The target was a bacterial HicA family toxin of a type II toxin-antitoxin system.

Target sequence: MGKYQKLLSSILSGRSDANIEFDELCRLLERLGFEQRVRGSHHIFRKSGVHERPNLQSTGGKAKPYQVKQVREIITRYKLSE

Starting antibody Fv, numbered sequentially along each chain: VH: EVTLKESGPALVKPTQTLTLTCTFSGFSLTASEMGDGWIRQPPGKALEWLANIEGDDDKYYNPSLKNRLTISKDTSKNQVVLTMTNMDPVDTATYYCARLLEKIVDVWGQGTMVTVSS VL: DIQMTQSPSSLSASVGDRVTITCLASEDIDGFLAWYQQKPGKAPKLLIYAADTLQSGVPSRFSGSGSGTDYTLTISSLQPEDFATYYCQQTVDSAYTFGGGTKVEIK

This is the structural model for those sequences.
């Protein structure tokens, strides 16, 4: 399985939210069609057809668990993994 | 029900240090998407953000008031404390405690008026 | 540092009027904008977040719009209880900058 398919499965499971690498989450969002803009430590994502705009920050190279949950909810709501 | 209550002195003399305490109930300070912050409003003037502390203990300060502010939390007491040094009459304001949800103030305290006067 | 400029600083309007309040950011804030209502002698309350999403319990006559640097709060039919000062706030970064406020007076 590809690296991003494994990451996506990990995010969708909800069991690894504290162990998601920040840079890998950002690259996953780009592969899902989000455009990224960086402002200081804030990484802002937008995608046509998606109302939410994730505003992500790293903690020690990891994504924040509640932000991983937010991304999971967006992927599920808009069926971005199908 | 979420509640926040500010406590501290109503009168402070110039150069003194102000200490304000926010006591809250109905939510957990340990949730990482939740935060607590302080916002002030001088009489007849606009709202001004001072500081916040997030559930993961990250702290942020208004850079125009740098080196005067310290924010901390005590989860065992459900309290957040703001300390502001070297008070001046221009710091006379109503001070609000605020609950922050993803950088948005979704619950405000009642506010406490602090007068800085000799 | 992001500066937020509100206009007008004050306005007077009649019950039933459509009122618009503008908030300009000094740089693109990507829709990370909140609106607050403050009645005299009271703490502010959240009306709108994410530029256009109404907080629970807020009447539908309130709406938000905008993108980039330009944002608008609209009250479609002004009511007597809407006498208040309105503030915008950017929520894109940790500075939490507020606009200068717009006082709405009802004739």
């Amino acid at each position: 399985m590809g690296k991003y398919q494994k990451l996506l499965s990990s995010i969708l499971s909800g069991r690894s939210d504290a162990n998601i690498e920040f840079d890998e989450l950002c690259r996953l969002l780009e592969r899902l069609g989000f455009e990224q803009r960086v402002r200081g430590s804030h990484h802002i994502f937008r995608k046509s057809g998606v109302h939410e705009r994730p505003n992500l920050q790293s903690t020690g190279g990891k994504a924040k668990p509640y932000q991983v949950k937010q991304v999971r909810e967006i992927i599920t709501r808009y069926k971005l993994s199908e | 029900e979420v509640t926040l209550k500010e406590s501290g002195p109503a009168l402070v003399k110039p150069t003194q240090t102000l200490t304000l305490t926010c006591t809250f109930s109905g939510f957990s300070l340990t949730a990482s998407e939740m935060g607590d912050g302080w916002i002030r409003q001088p009489p007849g003037k606009a709202l001004e953000w001072l500081a916040n502390i997030e559930g993961d203990d990250d702290k942020y300060y208004n850079p125009s008031l740098k080196n005067r502010l310290t924010i901390s939390k005590d989860t065992s007491k459900n309290q957040v404390v703001l300390t502001m040094t070297n008070m001046d009459p221009v710091d006379t304001a109503t001070y609000y405690c605020a609950r922050l949800l993803e950088k948005i103030v979704d619950v405000w305290g009642q506010g406490t008026m602090v007068t800085v006067s000799s | 540092d992001i500066q937020m400029t509100q206009s007008p600083s004050s306005l007077s309007a009649s019950v039933g009027d459509r009122v618009t309040i503008t908030c300009l950011a000094s740089e693109d804030i990507d829709g990370f904008l909140a609106w607050y209502q403050q009645k005299p002698g009271k703490a502010p309350k959240l009306l709108i977040y994410a530029a256009d999403t109404l907080q629970s319990g807020v009447p539908s006559r309130f709406s938000g719009s905008g993108s980039g640097t330009d944002y608008t709060l609209t009250i479609s039919s002004l009511q007597p209880e809407d006498f208040a000062t309105y503030y915008c706030q950017q929520t894109v970064d940790s500075a939490y900058t507020f606009g200068g406020g717009t006082k709405v007076e009802i004739k």

Binding was never measured, and all structures and outcomes described here were computed predictions.

## Trial 1

Light-chain phenylalanine 32, which lay against target Ile44, Arg53 and Asn55, was changed to arginine. The model suggested higher affinity than before, and the substitution was kept. Arg32 still touched target Asn55 and hydrogen-bonded to the backbone of target Arg53. Heavy-chain Ser32 gained contact with target Lys64 and Tyr66, heavy-chain Asp58 bonded to target Thr59, and heavy-chain Lys103 left target His42, so the benefit may not have been purely local.

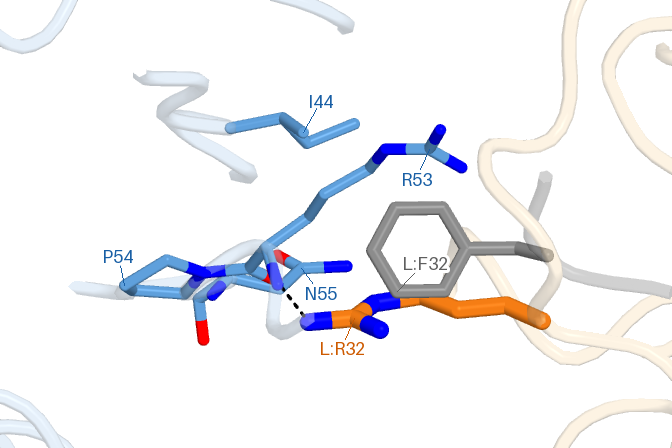
Light-chain phenylalanine 32 (gray) to arginine (orange), with target Ile44, Arg53, Pro54 and Asn55 (blue). Only one of the repeated predictions is pictured each time, with dashes for its possible hydrogen bonds; the text counts only contacts that most of the models share.

## Trial 2

Heavy-chain serine 32, resting against target Lys64 and Tyr66, was changed to aspartate. Affinity was estimated to be far lower than that of the best design so far. No reliable complex emerged; a carboxylate may be costly to bury here despite the nearby lysine.

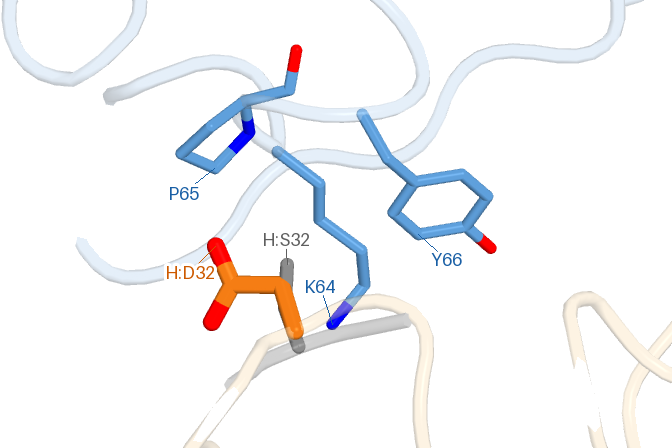
Heavy-chain serine 32 to aspartate, overlaid on the earlier pose, with target Lys64, Pro65 and Tyr66.

## Trial 3

Light-chain aspartate 30, which formed salt bridges with target Arg37 and Arg46 and touched Ile44 and Arg53, was changed to phenylalanine. Binding was predicted to go down. The ring met target Arg37, Ile44 and Arg53, but packing apparently could not replace charge pairing. Light-chain Asp28 also lost its bond to target Arg37.

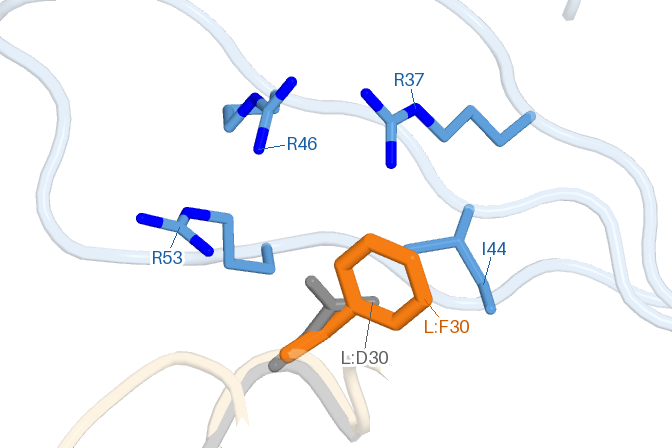
Light-chain aspartate 30 to phenylalanine, with target Arg37, Ile44, Arg46 and Arg53.

## Trial 4

Light-chain glycine 31, which only grazed target Arg53, was changed to glutamine. The model suggested that this left affinity far lower. The variant could not be placed with confidence, perhaps because the loop needs glycine's small size or backbone freedom.

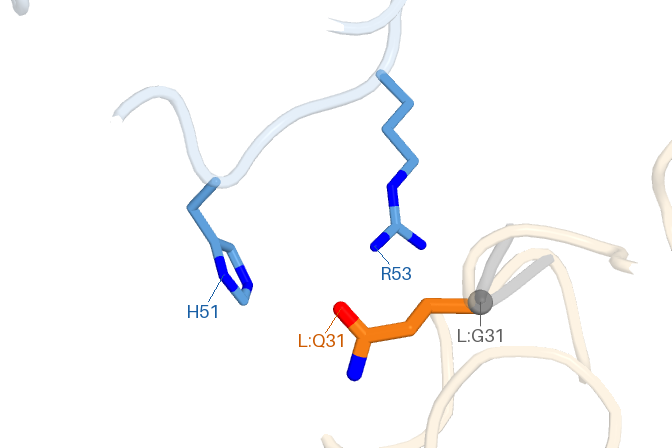
Light-chain glycine 31 to glutamine, overlaid on the earlier pose, with target His51 and Arg53.

## Trial 5

Light-chain threonine 53, which had no lasting contact with the target, was changed to asparagine. Estimated affinity fell far below that of the best design so far. The binding mode became uncertain, which the contacts did not explain.

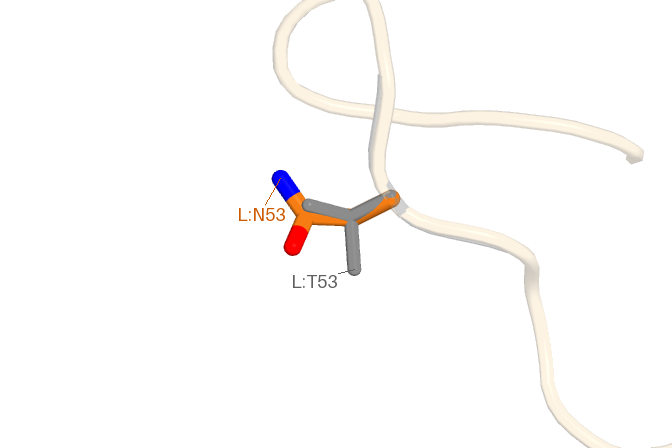
Light-chain threonine 53 to asparagine, overlaid on the earlier pose.

## Trial 6

Heavy-chain lysine 103, hydrogen-bonded to target Gln57, was changed to leucine. Binding was predicted to drop sharply, and no dependable structure resulted. Leucine's side chain cannot donate a hydrogen bond, which may account for the loss.

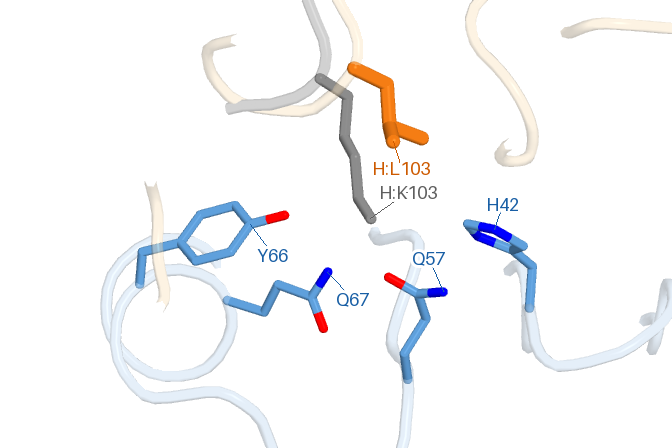
Heavy-chain lysine 103 to leucine, overlaid on the earlier pose, with target His42, Gln57, Tyr66 and Gln67.

## Trial 7

Light-chain valine 92, whose backbone hydrogen-bonded to target His42 and Asn55, was changed to arginine. The model suggested much lower affinity and settled on no clear arrangement. A long cationic side chain near the target's arginines may have prevented the close approach those bonds require.

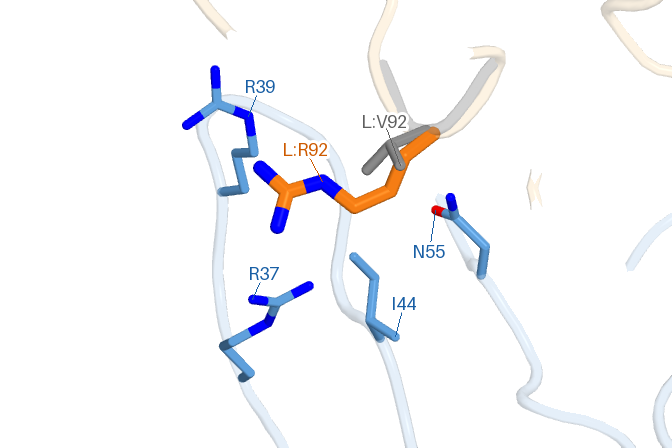
Light-chain valine 92 to arginine, overlaid on the earlier pose, with target Arg37, Arg39, Ile44 and Asn55.

## Trial 8

Light-chain threonine 91, which did not consistently touch the target, was changed to tyrosine. Affinity was estimated to exceed that of the best design so far, and the substitution was carried forward. Tyr91 made no persistent contact either, so any effect was presumably indirect, perhaps through bracing the loop that carries light-chain residues 92 to 94.

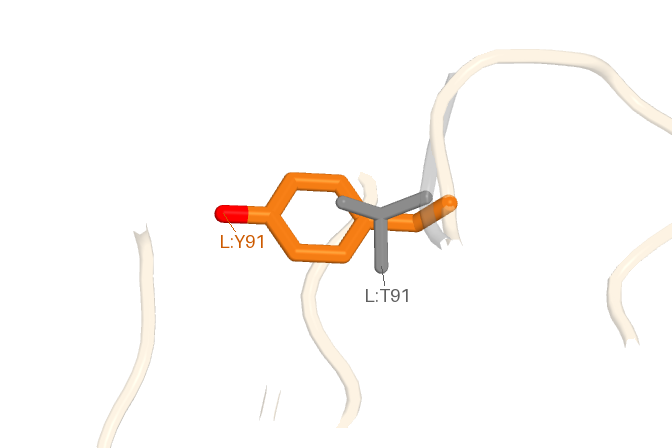
Light-chain threonine 91 to tyrosine.

## Trial 9

Heavy-chain serine 32, still against target Lys64 and Tyr66, was again changed to aspartate, now with light-chain Tyr91 present. Binding was predicted to fall steeply, again without a trustworthy complex. Aspartate thus seemed unsuitable here in either background.

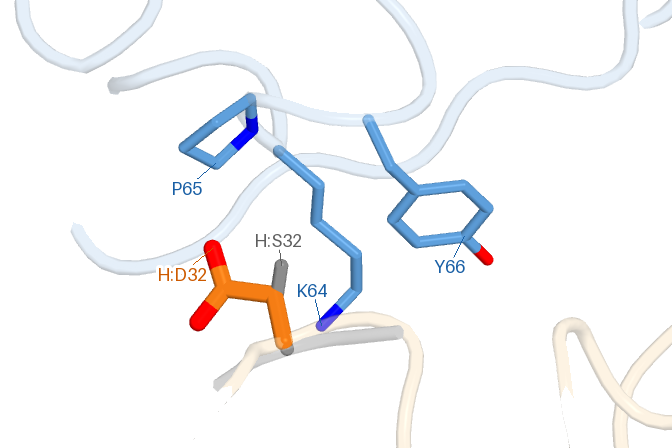
Heavy-chain serine 32 to aspartate, overlaid on the earlier pose, with target Lys64, Pro65 and Tyr66.

## Trial 10

Heavy-chain aspartate 56, which hydrogen-bonded to target Thr59 and formed a salt bridge with Lys64, was changed to proline. The model suggested far lower affinity and gave no well-defined complex. Proline removed one of three acids around target Lys64 and may also have distorted the loop.

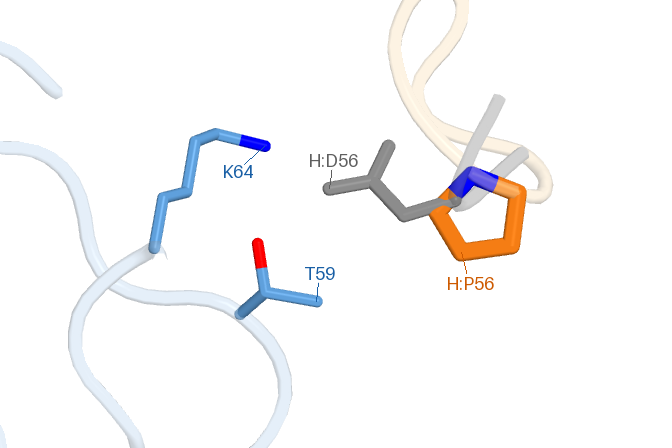
Heavy-chain aspartate 56 to proline, overlaid on the earlier pose, with target Thr59 and Lys64.

## Trial 11

Light-chain arginine 32, which bonded to the backbone of target Arg53 and touched Asn55, was changed back to phenylalanine. Estimated affinity rose far above that of the best design so far, and the substitution was kept. Phe32 lay against both target residues, while heavy-chain Lys103 came near the like-charged target Lys64. These contacts did not explain the reversal of trial 1. The backgrounds differed only at light-chain position 91, suggesting that Tyr91 altered which residue suited position 32.

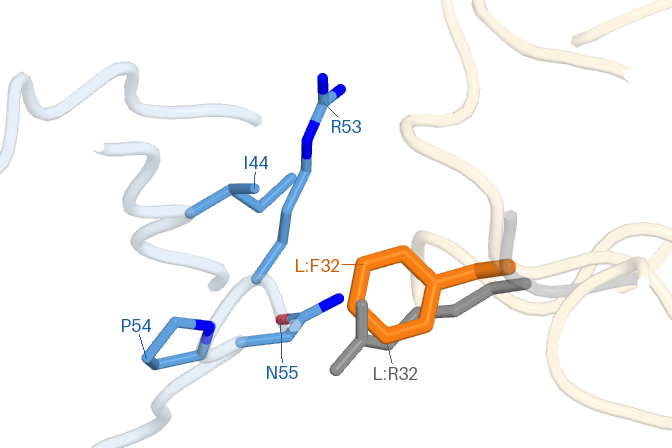
Light-chain arginine 32 to phenylalanine, with target Ile44, Arg53, Pro54 and Asn55.

## Trial 12

Heavy-chain serine 32, in contact with target Lys64 and Tyr66, was changed to threonine. Binding was predicted to stay about flat, and serine was retained. Thr32 touched target Pro65 and Tyr66, suggesting that the site accepts small, neutral hydroxyl side chains where it had rejected an acid.

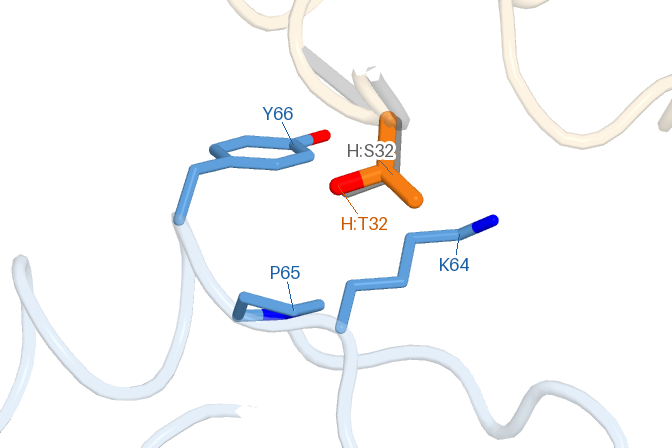
Heavy-chain serine 32 to threonine, with target Lys64, Pro65 and Tyr66.

## Trial 13

Light-chain aspartate 28, whose backbone hydrogen-bonded to target Arg37, was changed to serine. The model suggested that affinity remained roughly where it was, and the substitution was not adopted. Ser28 made the same backbone bond, which probably made the side chain's charge dispensable.

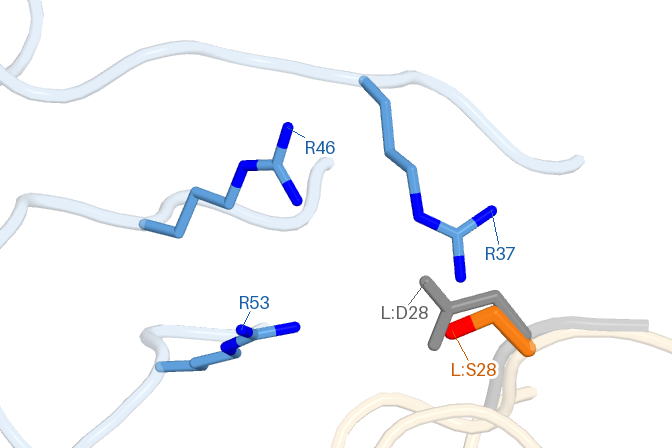
Light-chain aspartate 28 to serine, with target Arg37, Arg46 and Arg53.

## Trial 14

Light-chain aspartate 30, by now salt-bridged to target Arg37 and Arg53 and touching Ile44, was changed to glycine. Affinity was estimated to be lower than that of the best design so far. Gly30 offered only a backbone hydrogen bond to target Arg53. New contacts from light-chain Val92 and Asp93 to target Ile44 and His42, respectively, did not compensate. As with phenylalanine, the missing negative charge was the likely cause.

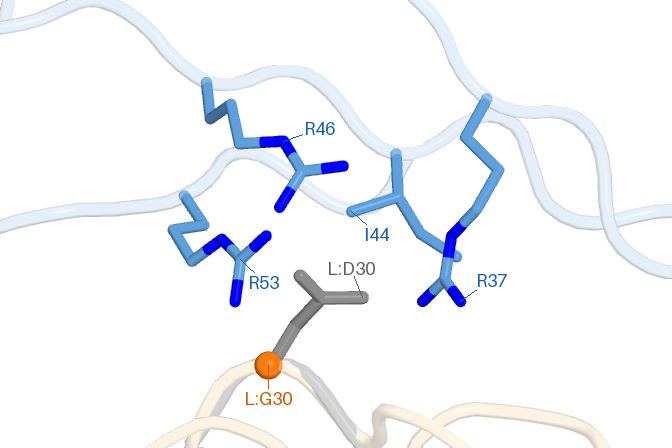
Light-chain aspartate 30 to glycine, with target Arg37, Ile44, Arg46 and Arg53.

## Trial 15

Heavy-chain glutamate 33, which leaned on target Tyr66, was changed to tryptophan. Binding was predicted to go down markedly. Trp33 still met that tyrosine, but heavy-chain Ser32 lost contact with target Lys64, so the bulky ring may have displaced the loop.

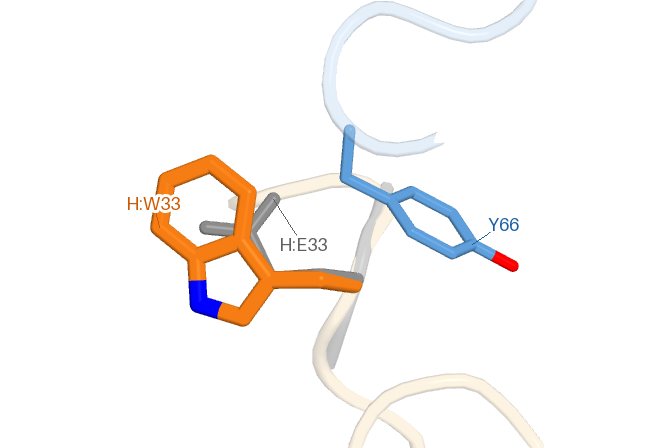
Heavy-chain glutamate 33 to tryptophan, with target Tyr66.

## Trial 16

Light-chain serine 94 was changed to leucine. Its hydroxyl had hydrogen-bonded to target His42 and Gln57, and its backbone to the same histidine. The model suggested lower affinity than before. Leu94 merely rested against target His42, probably a poor exchange for those polar bonds.

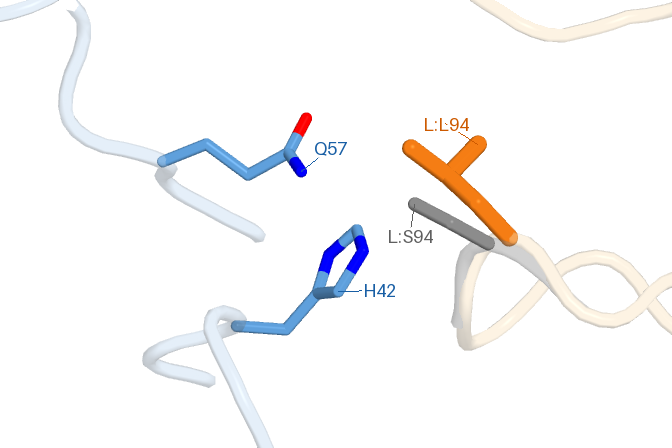
Light-chain serine 94 to leucine, with target His42 and Gln57.

## Trial 17

Light-chain aspartate 52, in marginal contact with target His51, was changed to serine. Estimated affinity was close to that of the best design so far, and aspartate was retained. Ser52 had no stable target contact, suggesting that the original one contributed little.

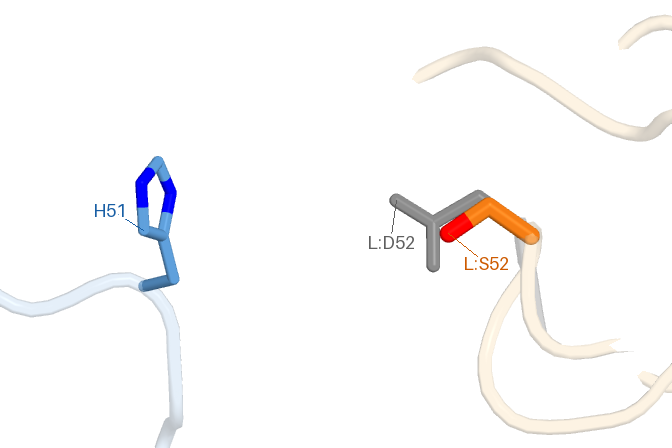
Light-chain aspartate 52 to serine, with target His51.

## Final design and target preferences

The best design overall came from trial 11: VH: EVTLKESGPALVKPTQTLTLTCTFSGFSLTASEMGDGWIRQPPGKALEWLANIEGDDDKYYNPSLKNRLTISKDTSKNQVVLTMTNMDPVDTATYYCARLLEKIVDVWGQGTMVTVSS VL: DIQMTQSPSSLSASVGDRVTITCLASEDIDGFLAWYQQKPGKAPKLLIYAADTLQSGVPSRFSGSGSGTDYTLTISSLQPEDFATYYCQQYVDSAYTFGGGTKVEIK

It differed from the start only by light-chain threonine 91 to tyrosine, yet was predicted to bind far better, with a confidently modelled interface.

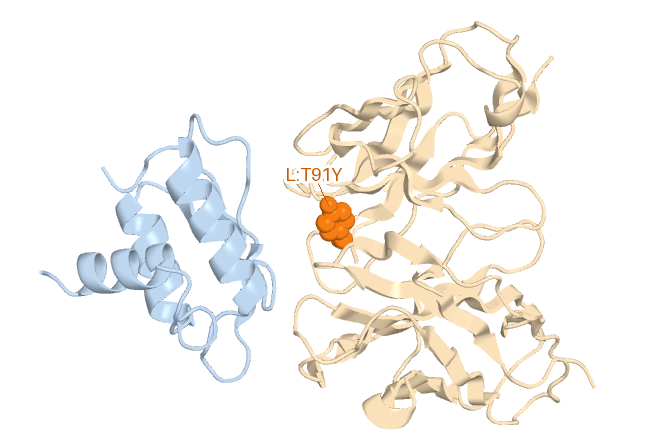
The final complex, with the target pale blue, the binder pale orange and light-chain Tyr91 as orange spheres.

The predictions favored acidic side chains facing the target's two basic patches. Heavy-chain Glu54, Asp56 and Asp58 surrounded target Lys64, while light-chain Asp30 paired with target Arg37 and Arg53, and light-chain Glu27 and Asp93 with target Arg39. Of these acids, only Asp56 and Asp30 were varied.

Hydrogen bonding was favored at target His42, Asn55 and Gln57, supplied by the light-chain Val92 backbone, light-chain Ser94, and heavy-chain Tyr60 and Lys103. Beside target Tyr66, the predictions preferred serine or threonine at heavy-chain position 32 and glutamate over tryptophan at 33. Against target Arg53 and Asn55, they preferred aromatic light-chain Phe32, provided Tyr91 accompanied it.

The predictions disfavored removing the tested salt bridges, replacing hydrogen-bonding side chains with leucine, and placing aspartate at heavy-chain position 32 or arginine at light-chain position 92. They also favored keeping light-chain Gly31 and Thr53, although these made little or no contact with the target.